# Nanobody variants against a bacterial PIN domain-containing protein

The target, a PIN domain-containing protein from bacteria: MRYLLDTHAILWWRQDDPRLPHRIDALLQSTENEILFSQVSLWEIAIKRSLGKLKLEGSLEEFVDGLRNEQGFVMLPLDVSHFTRLETLPYHHGDPFDRLLIAQAMEIGAIAVTDDAAWKKYRVKTRW

The starting nanobody, with each chain numbered sequentially: EVQLVESGGGLVQAGGSLRLSCVASGIDIENGILAWYRQPPGNERDWVATIWGSATMYADSVKGRFTVSRDNAKNTLYLQMNSLEPEDTATYYCWDKLYEIWGQGTLVTVSS

The predicted pose of the binder on its target:
Amino acid sequence: MRYLLDTHAILWWRQDDPRLPHRIDALLQSTENEILFSQVSLWEIAIKRSLGKLKLEGSLEEFVDGLRNEQGFVMLPLDVSHFTRLETLPYHHGDPFDRLLIAQAMEIGAIAVTDDAAWKKYRVKTRW
Amino acid sequence: EVQLVESGGGLVQAGGSLRLSCVASGIDIENGILAWYRQPPGNERDWVATIWGSATMYADSVKGRFTVSRDNAKNTLYLQMNSLEPEDTATYYCWDKLYEIWGQGTLVTVSS
């Protein structure tokens, strides 16, 4: 199964945060699953770090290397098709980062790992 | 310290108008991603409108009736609510996406 993490799921996984459900923790560790994280989430994380709101141990590069090389997660780059999907995305959610993540999940047919109920208003499967 | 303080709620007749204010302190709203949410009695908090730079976005239920704006000199976010309906009755909250902070809310009651 192909999964796309929302930004909080990425952070909670990396920080071993108890807000991440045990079943999601197991899902992310399974070798049967392809776990994706978006460049959109990296953009949000970079902004929050620059504001002093979010602290990570080490650099953003080291954070990304940990996701890719230690966990085997796949970075999902932005593509024009994600933006064309975004142009027609209904306004059920006003978070610009999440709206682009939703568009990506719809375009690639990924299941979203998110606890945000607003995602359920879209044609995207969610797991939490 | 960062604070958002809403005001301007009250009782209004259906078809009427209200303007809500959200005064920010400890942050500069000019480059922020600011939003209004509302929580109807007994229900979950719903997104209403977002402003980011010159871009504005609205939930379908308020599009054409509500306008979000800001005054950078006063560090204040506004929500102009026109053609109010009883379904707009809720506590309205200001939200800063990047600092992840809520205001305390201001109650709007729309009577028929």
């Amino acid at each position: 199964m192909r999964y796309l993490l929302d930004t909080h799921a990425i952070l909670w996984w990396r920080q071993d945060d108890p807000r991440l459900p045990h079943r999601i923790d197991a899902l992310l560790q399974s070798t049967e699953n392809e776990i994706l994280f978006s460049q959109v989430s990296l953009w949000e994380i970079a902004i929050k770090r620059s504001l002093g709101k979010l602290k990570l141990e080490g650099s953003l590069e080291e954070f990304v290397d940990g996701l890719r090389n230690e966990q085997g997660f796949v970075m999902l780059p932005l593509d024009v098709s994600h933006f064309t999907r975004l142009e027609t995305l209904p306004y059920h959610h006003g978070d610009p980062f999440d709206r682009l993540l939703i568009a990506q999940a719809m375009e690639i047919g990924a299941i979203a790992v998110t606890d945000d109920a607003a995602w359920k208003k879209y044609r995207v499967k969610t797991r939490w | 310290e960062v604070q958002l303080v809403e005001s301007g709620g009250g009782l209004v007749q259906a078809g009427g108008s209200l303007r809500l204010s959200c005064v920010a302190s400890g942050i500069d709203i000019e480059n922020g991603i600011l939003a209004w949410y509302r929580q109807p009695p007994g229900n979950e908090r719903d997104w209403v409108a977002t402003i980011w730079g010159s871009a504005t976005m609205y939930a379908d239920s308020v599009k054409g009736r509500f306008t979000v704006s800001r005054d950078n000199a006063k560090n204040t976010l506004y929500l102009q609510m026109n053609s109010l309906e009883p379904e707009d009755t809720a506590t309205y909250y200001c939200w800063d996406k990047l600092y992840e902070i809520w205001g305390q809310g201001t109650l709007v009651t729309v009577s028929s």

Every structure and outcome here is a computer prediction, not a laboratory measurement.

## 1. Y58H+E100L

The starting nanobody is the first template, the design to beat. Its Y58, in CDR2, grazes target Y91. Its E100, in CDR3, hydrogen-bonds to target H8, forms a salt bridge with K48 and rests against K53. How is the variant predicted to bind compared with the template?

Far more weakly, so the template stays. No reliable bound arrangement emerges. Leucine can form neither polar link, a plausible cause, though Y58H may contribute.

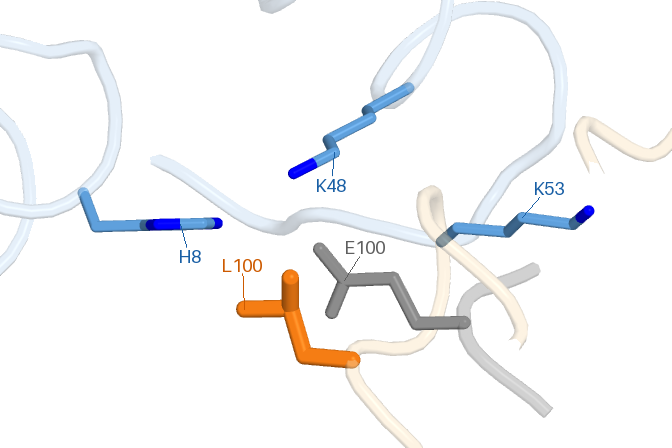
E100L beside target H8, K48 and K53, with the old side chain gray, the new one orange and target residues blue. These views use one predicted model apiece and draw its polar contacts as dashes; the text follows the consensus of the predictions, so the two can differ.

## 2. Y58V+A59L

Binder Y58 and A59, both in CDR2, only brush target Y91. Is predicted binding tighter, looser or the same?

Tighter, and this variant becomes the template. V58 still skims target Y91, while L59 lightly reaches H92 as well. Nearby, binder D60 gains hydrogen bonds to the target Y91 backbone, and binder M57 meets target G94. The pair probably helps by settling its neighbors against this target loop.

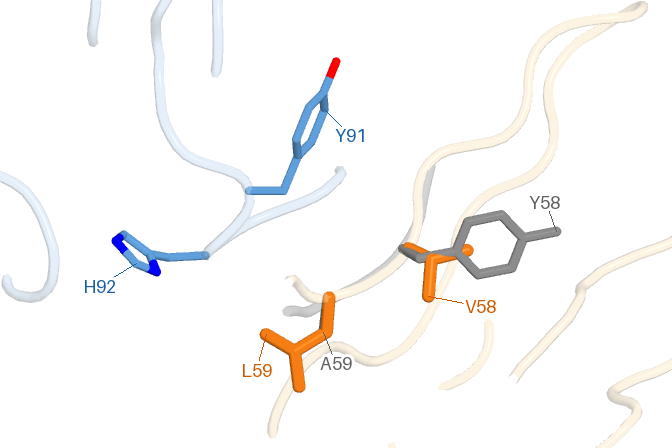
Y58V and A59L near target Y91 and H92.

## 3. L98K+E100Q

In CDR3, binder L98 lies against hydrophobic target I47, L51 and F97. Binder E100 links to target H8 and K48, close to the like-charged E44. Is the variant expected to retain less affinity than the template?

Yes, far less, and the model cannot place it reliably. Adding a positive charge and removing a negative one probably suits neither the hydrophobic patch nor target K48 and K53.

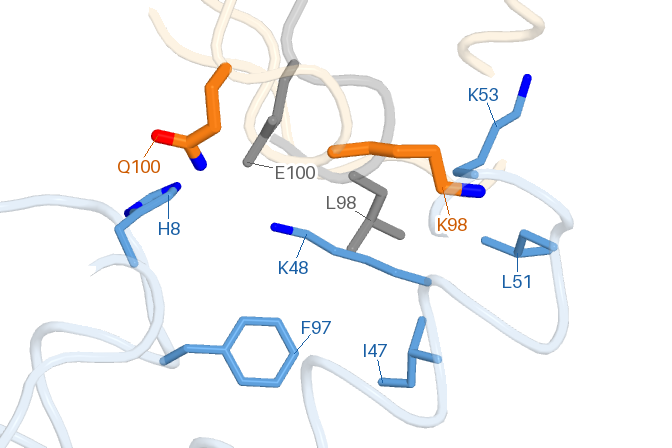
L98K and E100Q among target H8, I47, K48, L51, K53 and F97.

## 4. T50L+K97H

Binder T50, in CDR2, hydrogen-bonds to the backbone of target G94. Binder K97, in CDR3, forms salt bridges with target E44 and D95. How does modelled binding compare with the template's?

It is much weaker. L50 touches target P96 instead of bonding to G94. H97 hydrogen-bonds to both target acids, but histidine is mostly uncharged and probably replaces lysine poorly. Either mutation could contribute.

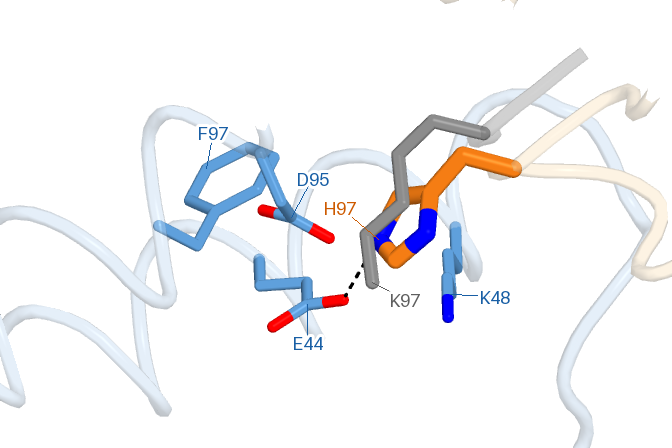
K97H with target E44, K48, D95 and F97.

## 5. T50S+L59F

Binder T50 bonds to the target G94 backbone, and binder L59 lightly touches target Y91 and H92. What is the predicted verdict: tighter, looser or the same?

Looser. S50 keeps the hydrogen bond and F59 leans on target H92, but binder D60 loses a bond to the target Y91 backbone. The larger ring may unsettle its neighbor, or threonine's methyl group may be missed.

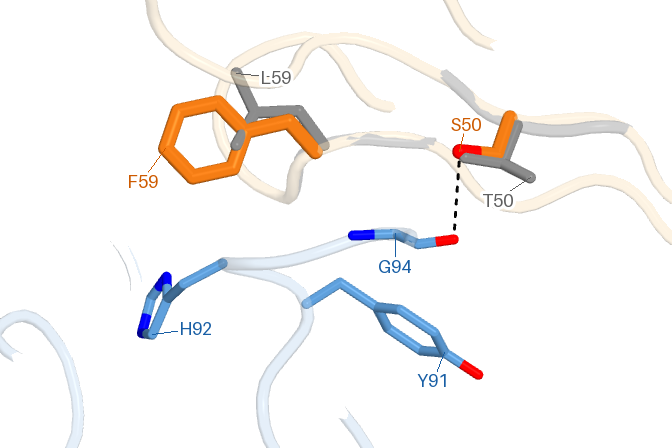
T50S and L59F near target Y91, H92 and G94.

## 6. T50V+L98F

Binder T50 offers its hydroxyl to target G94, while binder L98 covers target I47, L51 and F97. Does the variant retain less predicted affinity than the template?

No, about the same, and the template stays. F98 keeps those hydrophobic contacts and adds target K48. V50 touches target G94 without a hydrogen bond, and binder D60 loses its bonds to target Y91. Extra packing may offset these losses, so the T50 bond appears dispensable in this pairing.

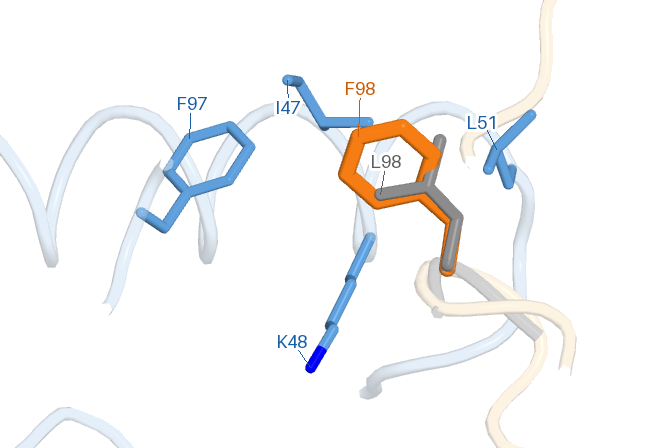
L98F against target I47, K48, L51 and F97.

## 7. M57W+Y99D

Binder M57, in CDR2, contacts target Y91 and G94. Binder Y99, in CDR3, hydrogen-bonds through its backbone to target K53. How is the variant expected to bind relative to the template?

More tightly, making it the new template. W57 keeps methionine's contacts, reaches target P96 and hydrogen-bonds to the G94 backbone. D99 forms a salt bridge with target K53, while binder L98 shifts from target L51 toward K48 and K53. A broad ring with a hydrogen-bond donor and an acid facing a lysine are both plausible gains, and their shares cannot be separated.

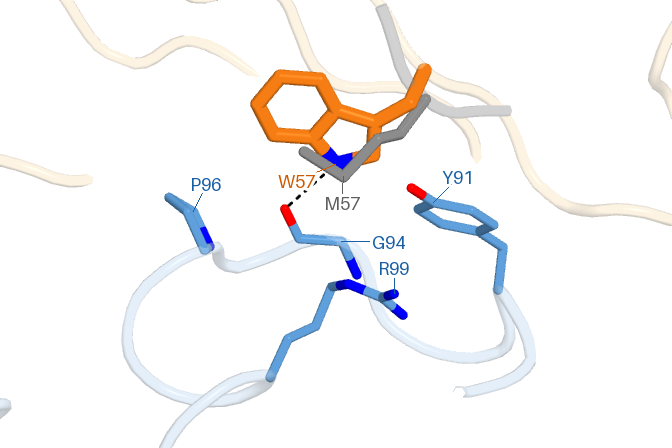
M57W with target Y91, G94, P96 and R99.

## 8. I27K+T50S

Binder I27, in CDR1, grazes target K53, and binder T50 bonds to the target G94 backbone. Does the prediction come out tighter, looser or the same?

Looser. K27 finds no lasting partner, and S50 only brushes target G94. Serine may hold this spot less firmly than threonine, and a lysine near target K53 may be repelled.

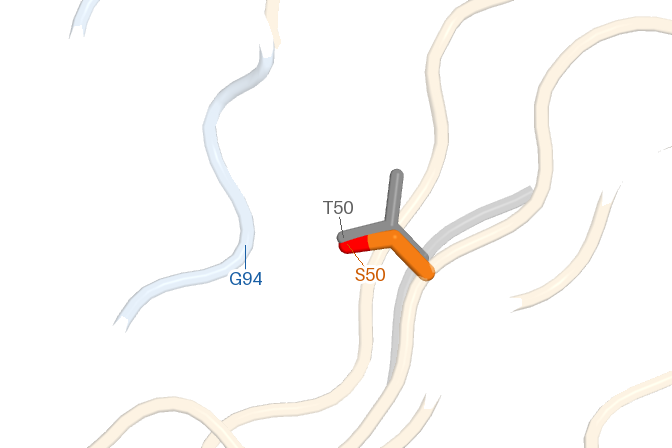
T50S beside target G94.

## 9. I27Q+I33Y

Both positions lie in the binder's CDR1, where I27 skims target K53 and I33 sits against target P96 and F97. Is less affinity predicted than for the template?

Yes, much less. Q27 hydrogen-bonds to target K53, and Y33 to the backbone of target G94 and D95, leaving F97. However, binder T50 loses its bond to target G94, binder W52 leaves target W43, and binder L98 leaves target I47. Tyrosine's bulk probably pushes these neighbors out of position.

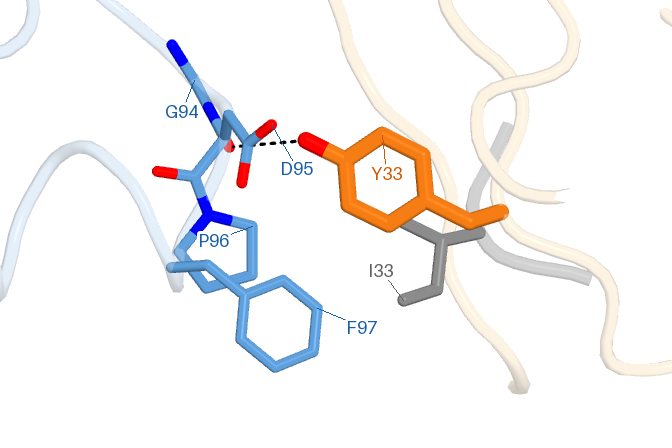
I33Y with target G94, D95, P96 and F97.

## 10. K97G+L98M

Binder K97 bridges target E44 and D95 and lies along F97. Binder L98 contacts target I47, K48 and K53. How does the variant's computed binding compare with the template's?

It is far weaker. M98 adds contacts with target L51 and F97, but G97 merely grazes target K48, and binder W57 lets go of target G94 and P96. The missing salt bridges probably outweigh any added packing.

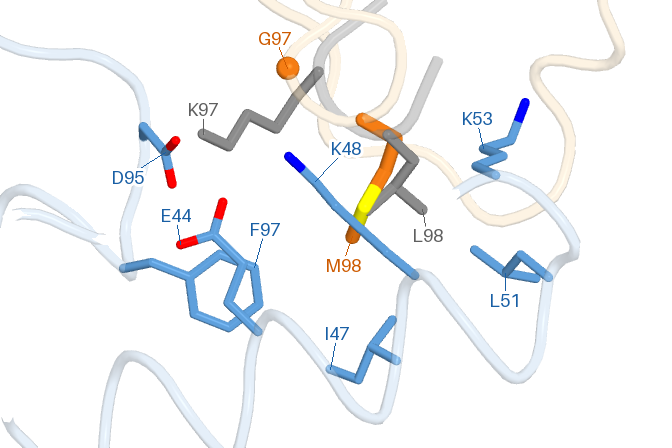
K97G and L98M among target E44, I47, K48, L51, K53, D95 and F97.

## 11. K97R+L98Q

Binder K97 pairs with target E44 and D95, and binder L98 rests on target I47, K48 and K53. Should modelled binding be tighter, looser or the same?

Much looser. R97 preserves the salt bridges but loses target F97, and Q98 touches only target K53. Positive charge at 97 thus seems insufficient: arginine may fit poorly, or polar glutamine may fail to cover target I47.

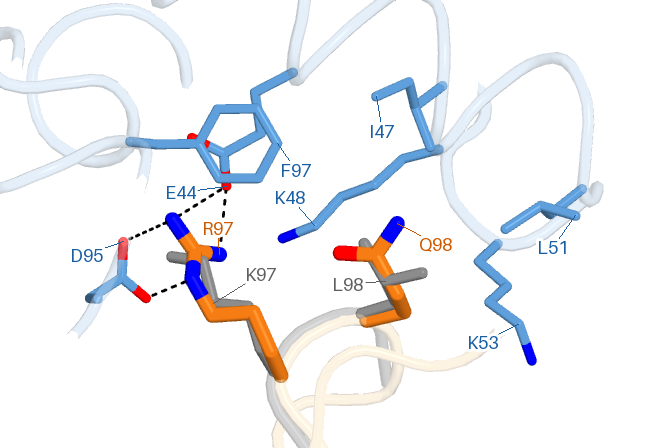
K97R and L98Q near target E44, I47, K48, L51, K53, D95 and F97.

## 12. L98Q+E100G

Binder L98 reaches target I47, K48 and K53, while binder E100 bonds to target H8 and pairs with K48. Is the variant predicted to retain less affinity than the template?

Yes, far less, with no dependable binding geometry. Losing a hydrophobic side chain and a salt bridge together probably leaves CDR3 poorly anchored.

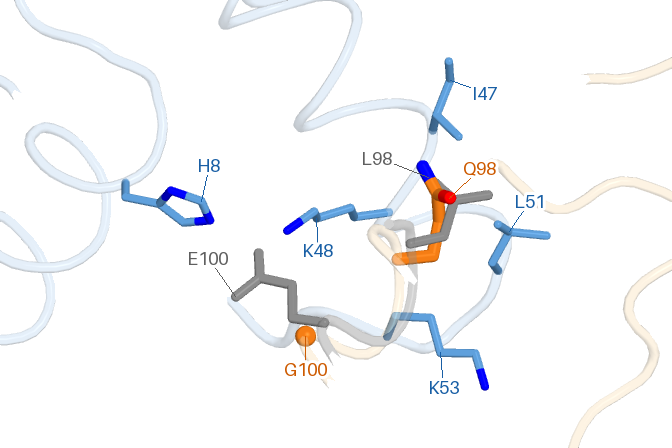
L98Q and E100G near target H8, I47, K48, L51 and K53.

## 13. L59F+L98T

Binder L59 brushes target Y91 and H92, and binder L98 lies against target I47, K48 and K53. How is the variant modelled to bind compared with the template?

Much more weakly. F59 rests on target H92, but T98 keeps only target K53. Threonine is probably too short and polar to cover target I47, though L59F may also carry a cost.

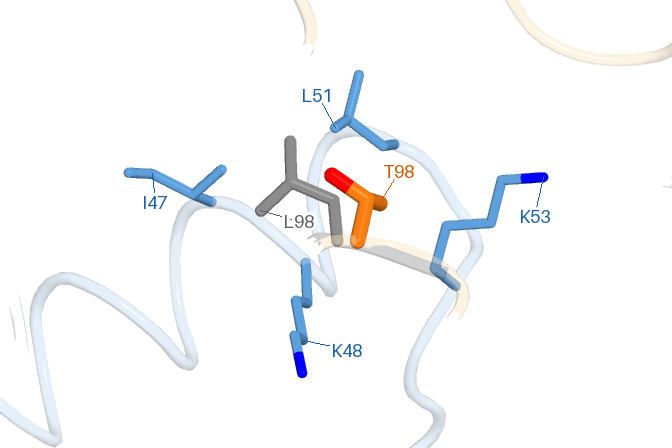
L98T with target I47, K48, L51 and K53.

## 14. T50V+K97Q

Binder T50 hydrogen-bonds to target G94, and binder K97 forms salt bridges with target E44 and D95. Is expected binding tighter, looser or the same?

Far looser. Q97 hydrogen-bonds to both acids but carries no charge. V50 touches target G94, while binder W57 gives up target G94 and P96 and bonds to Y91. Since T50V was tolerated alongside L98F on an earlier template, the lost charge is the likelier cause.

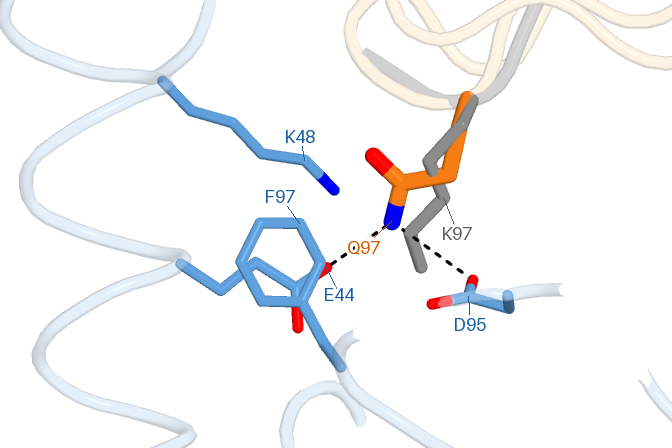
K97Q with target E44, K48, D95 and F97.

## 15. L98Q+E100T

Binder L98 contacts target I47, K48 and K53, and binder E100 links to target H8 and K48. Does the model give the variant less affinity than the template?

Yes, much less. T100 keeps a hydrogen bond to target H8 but no salt bridge. Q98 bonds through its backbone to target K48 but leaves I47, and binder T50 and W57 lose their bonds to target G94. Scattered new contacts elsewhere apparently cannot replace these interactions.

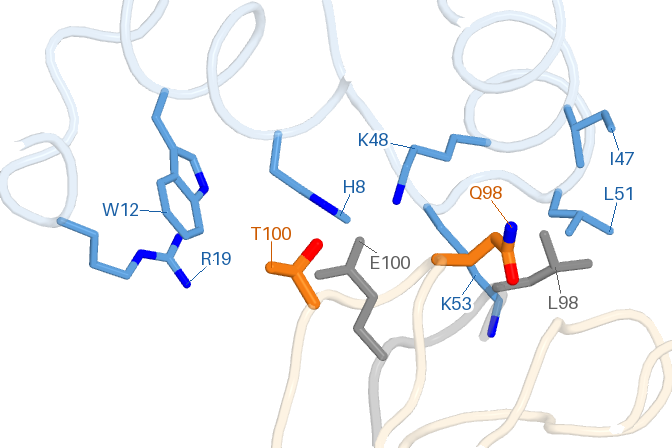
L98Q and E100T with target residues including H8, I47, K48, L51 and K53.

## 16. T50G+K97I

Binder T50 bonds to the target G94 backbone, while binder K97 bridges target E44 and D95. How does predicted binding compare with the template's?

It is far weaker. G50 makes no stable contact, and binder W57 leaves target P96. I97 lies against target D95 and F97 but cannot balance the acids' charge, which probably adds to the cost of emptying position 50.

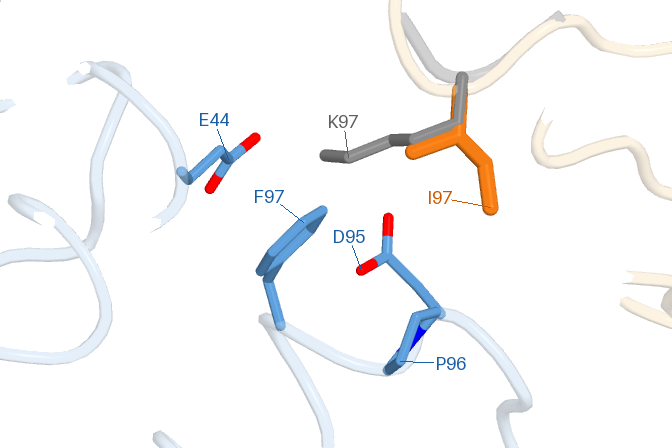
K97I near target E44, D95, P96 and F97.

## 17. I33F+V58A

Binder I33 fits against target P96 and F97, and binder V58 skims target Y91. What does the model suggest: tighter, looser or the same?

Much looser. F33 and A58 keep those partners, yet binder T50, W52 and L98 lose their holds on target G94, W43 and I47, respectively. The same losses accompanied I33Y, suggesting that an aromatic ring is too bulky here.

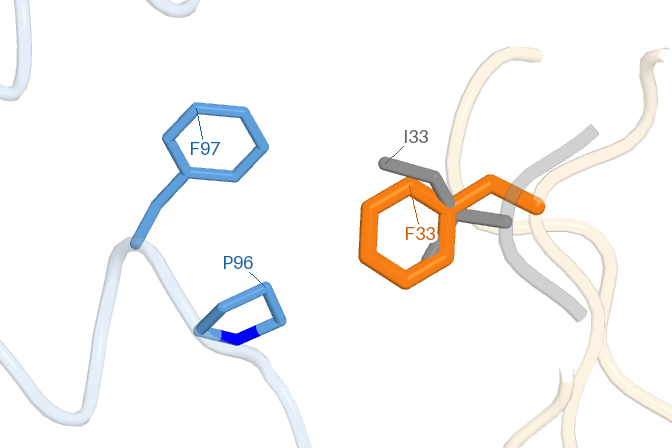
I33F against target P96 and F97.

## 18. L59A+K97T

Binder L59 lightly touches target Y91 and H92, and binder K97 pairs with target E44 and D95. Is the variant expected to retain less affinity than the template?

Yes, it retains less. A59 brushes only target Y91, and T97 just grazes target K48 and D95. The lost salt bridges probably matter, though the contacts do not explain why the drop is milder than in other variants replacing K97.

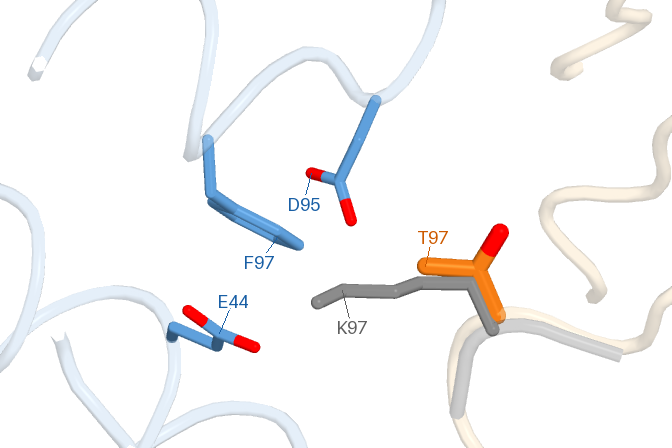
K97T near target E44, D95 and F97.

## What the predictions favor

The best design is variant 7, which carries M57W+Y58V+A59L+Y99D. It has a confidently modelled interface and is predicted to bind far more tightly than the starting nanobody.

Its sequence: EVQLVESGGGLVQAGGSLRLSCVASGIDIENGILAWYRQPPGNERDWVATIWGSATWVLDSVKGRFTVSRDNAKNTLYLQMNSLEPEDTATYYCWDKLDEIWGQGTLVTVSS

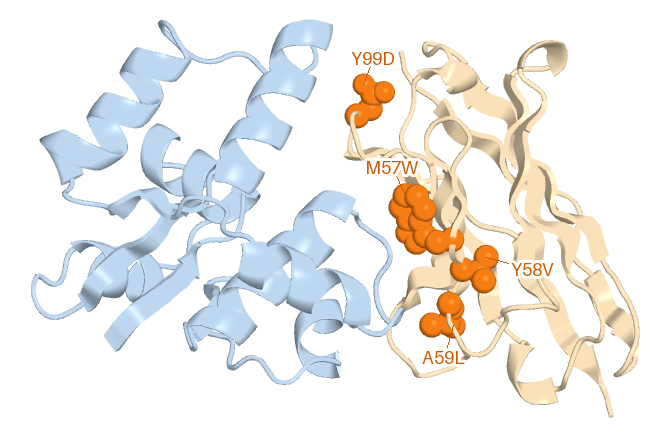
The final complex, with the target pale blue, the binder pale orange and side chains that differ from the start as orange spheres.

Along the target loop from Y91 to P96, the predictions favor broad rings and hydrogen bonds to the backbone. Binder W47 and W57 cover the loop, while T50, W57 and D60 supply the bonds, apparently helped by V58 and L59. Binder W52 meets target W43 and P96, and a compact hydrophobic I33 fits against target P96 and F97. In the framework, binder D46 pairs with target K121.

In CDR3, they favor matched charges around a hydrophobic residue: lysine at 97 for target E44 and D95, leucine or possibly phenylalanine at 98 for target I47, aspartate at 99 for target K53, and glutamate at 100 for target K48 and H8.

They disfavor aromatic rings at binder position 33, serine or glycine at 50, polar or charged residues at 98, and replacing K97 or E100. Because every variant pairs its mutations, these single-position preferences remain inferences.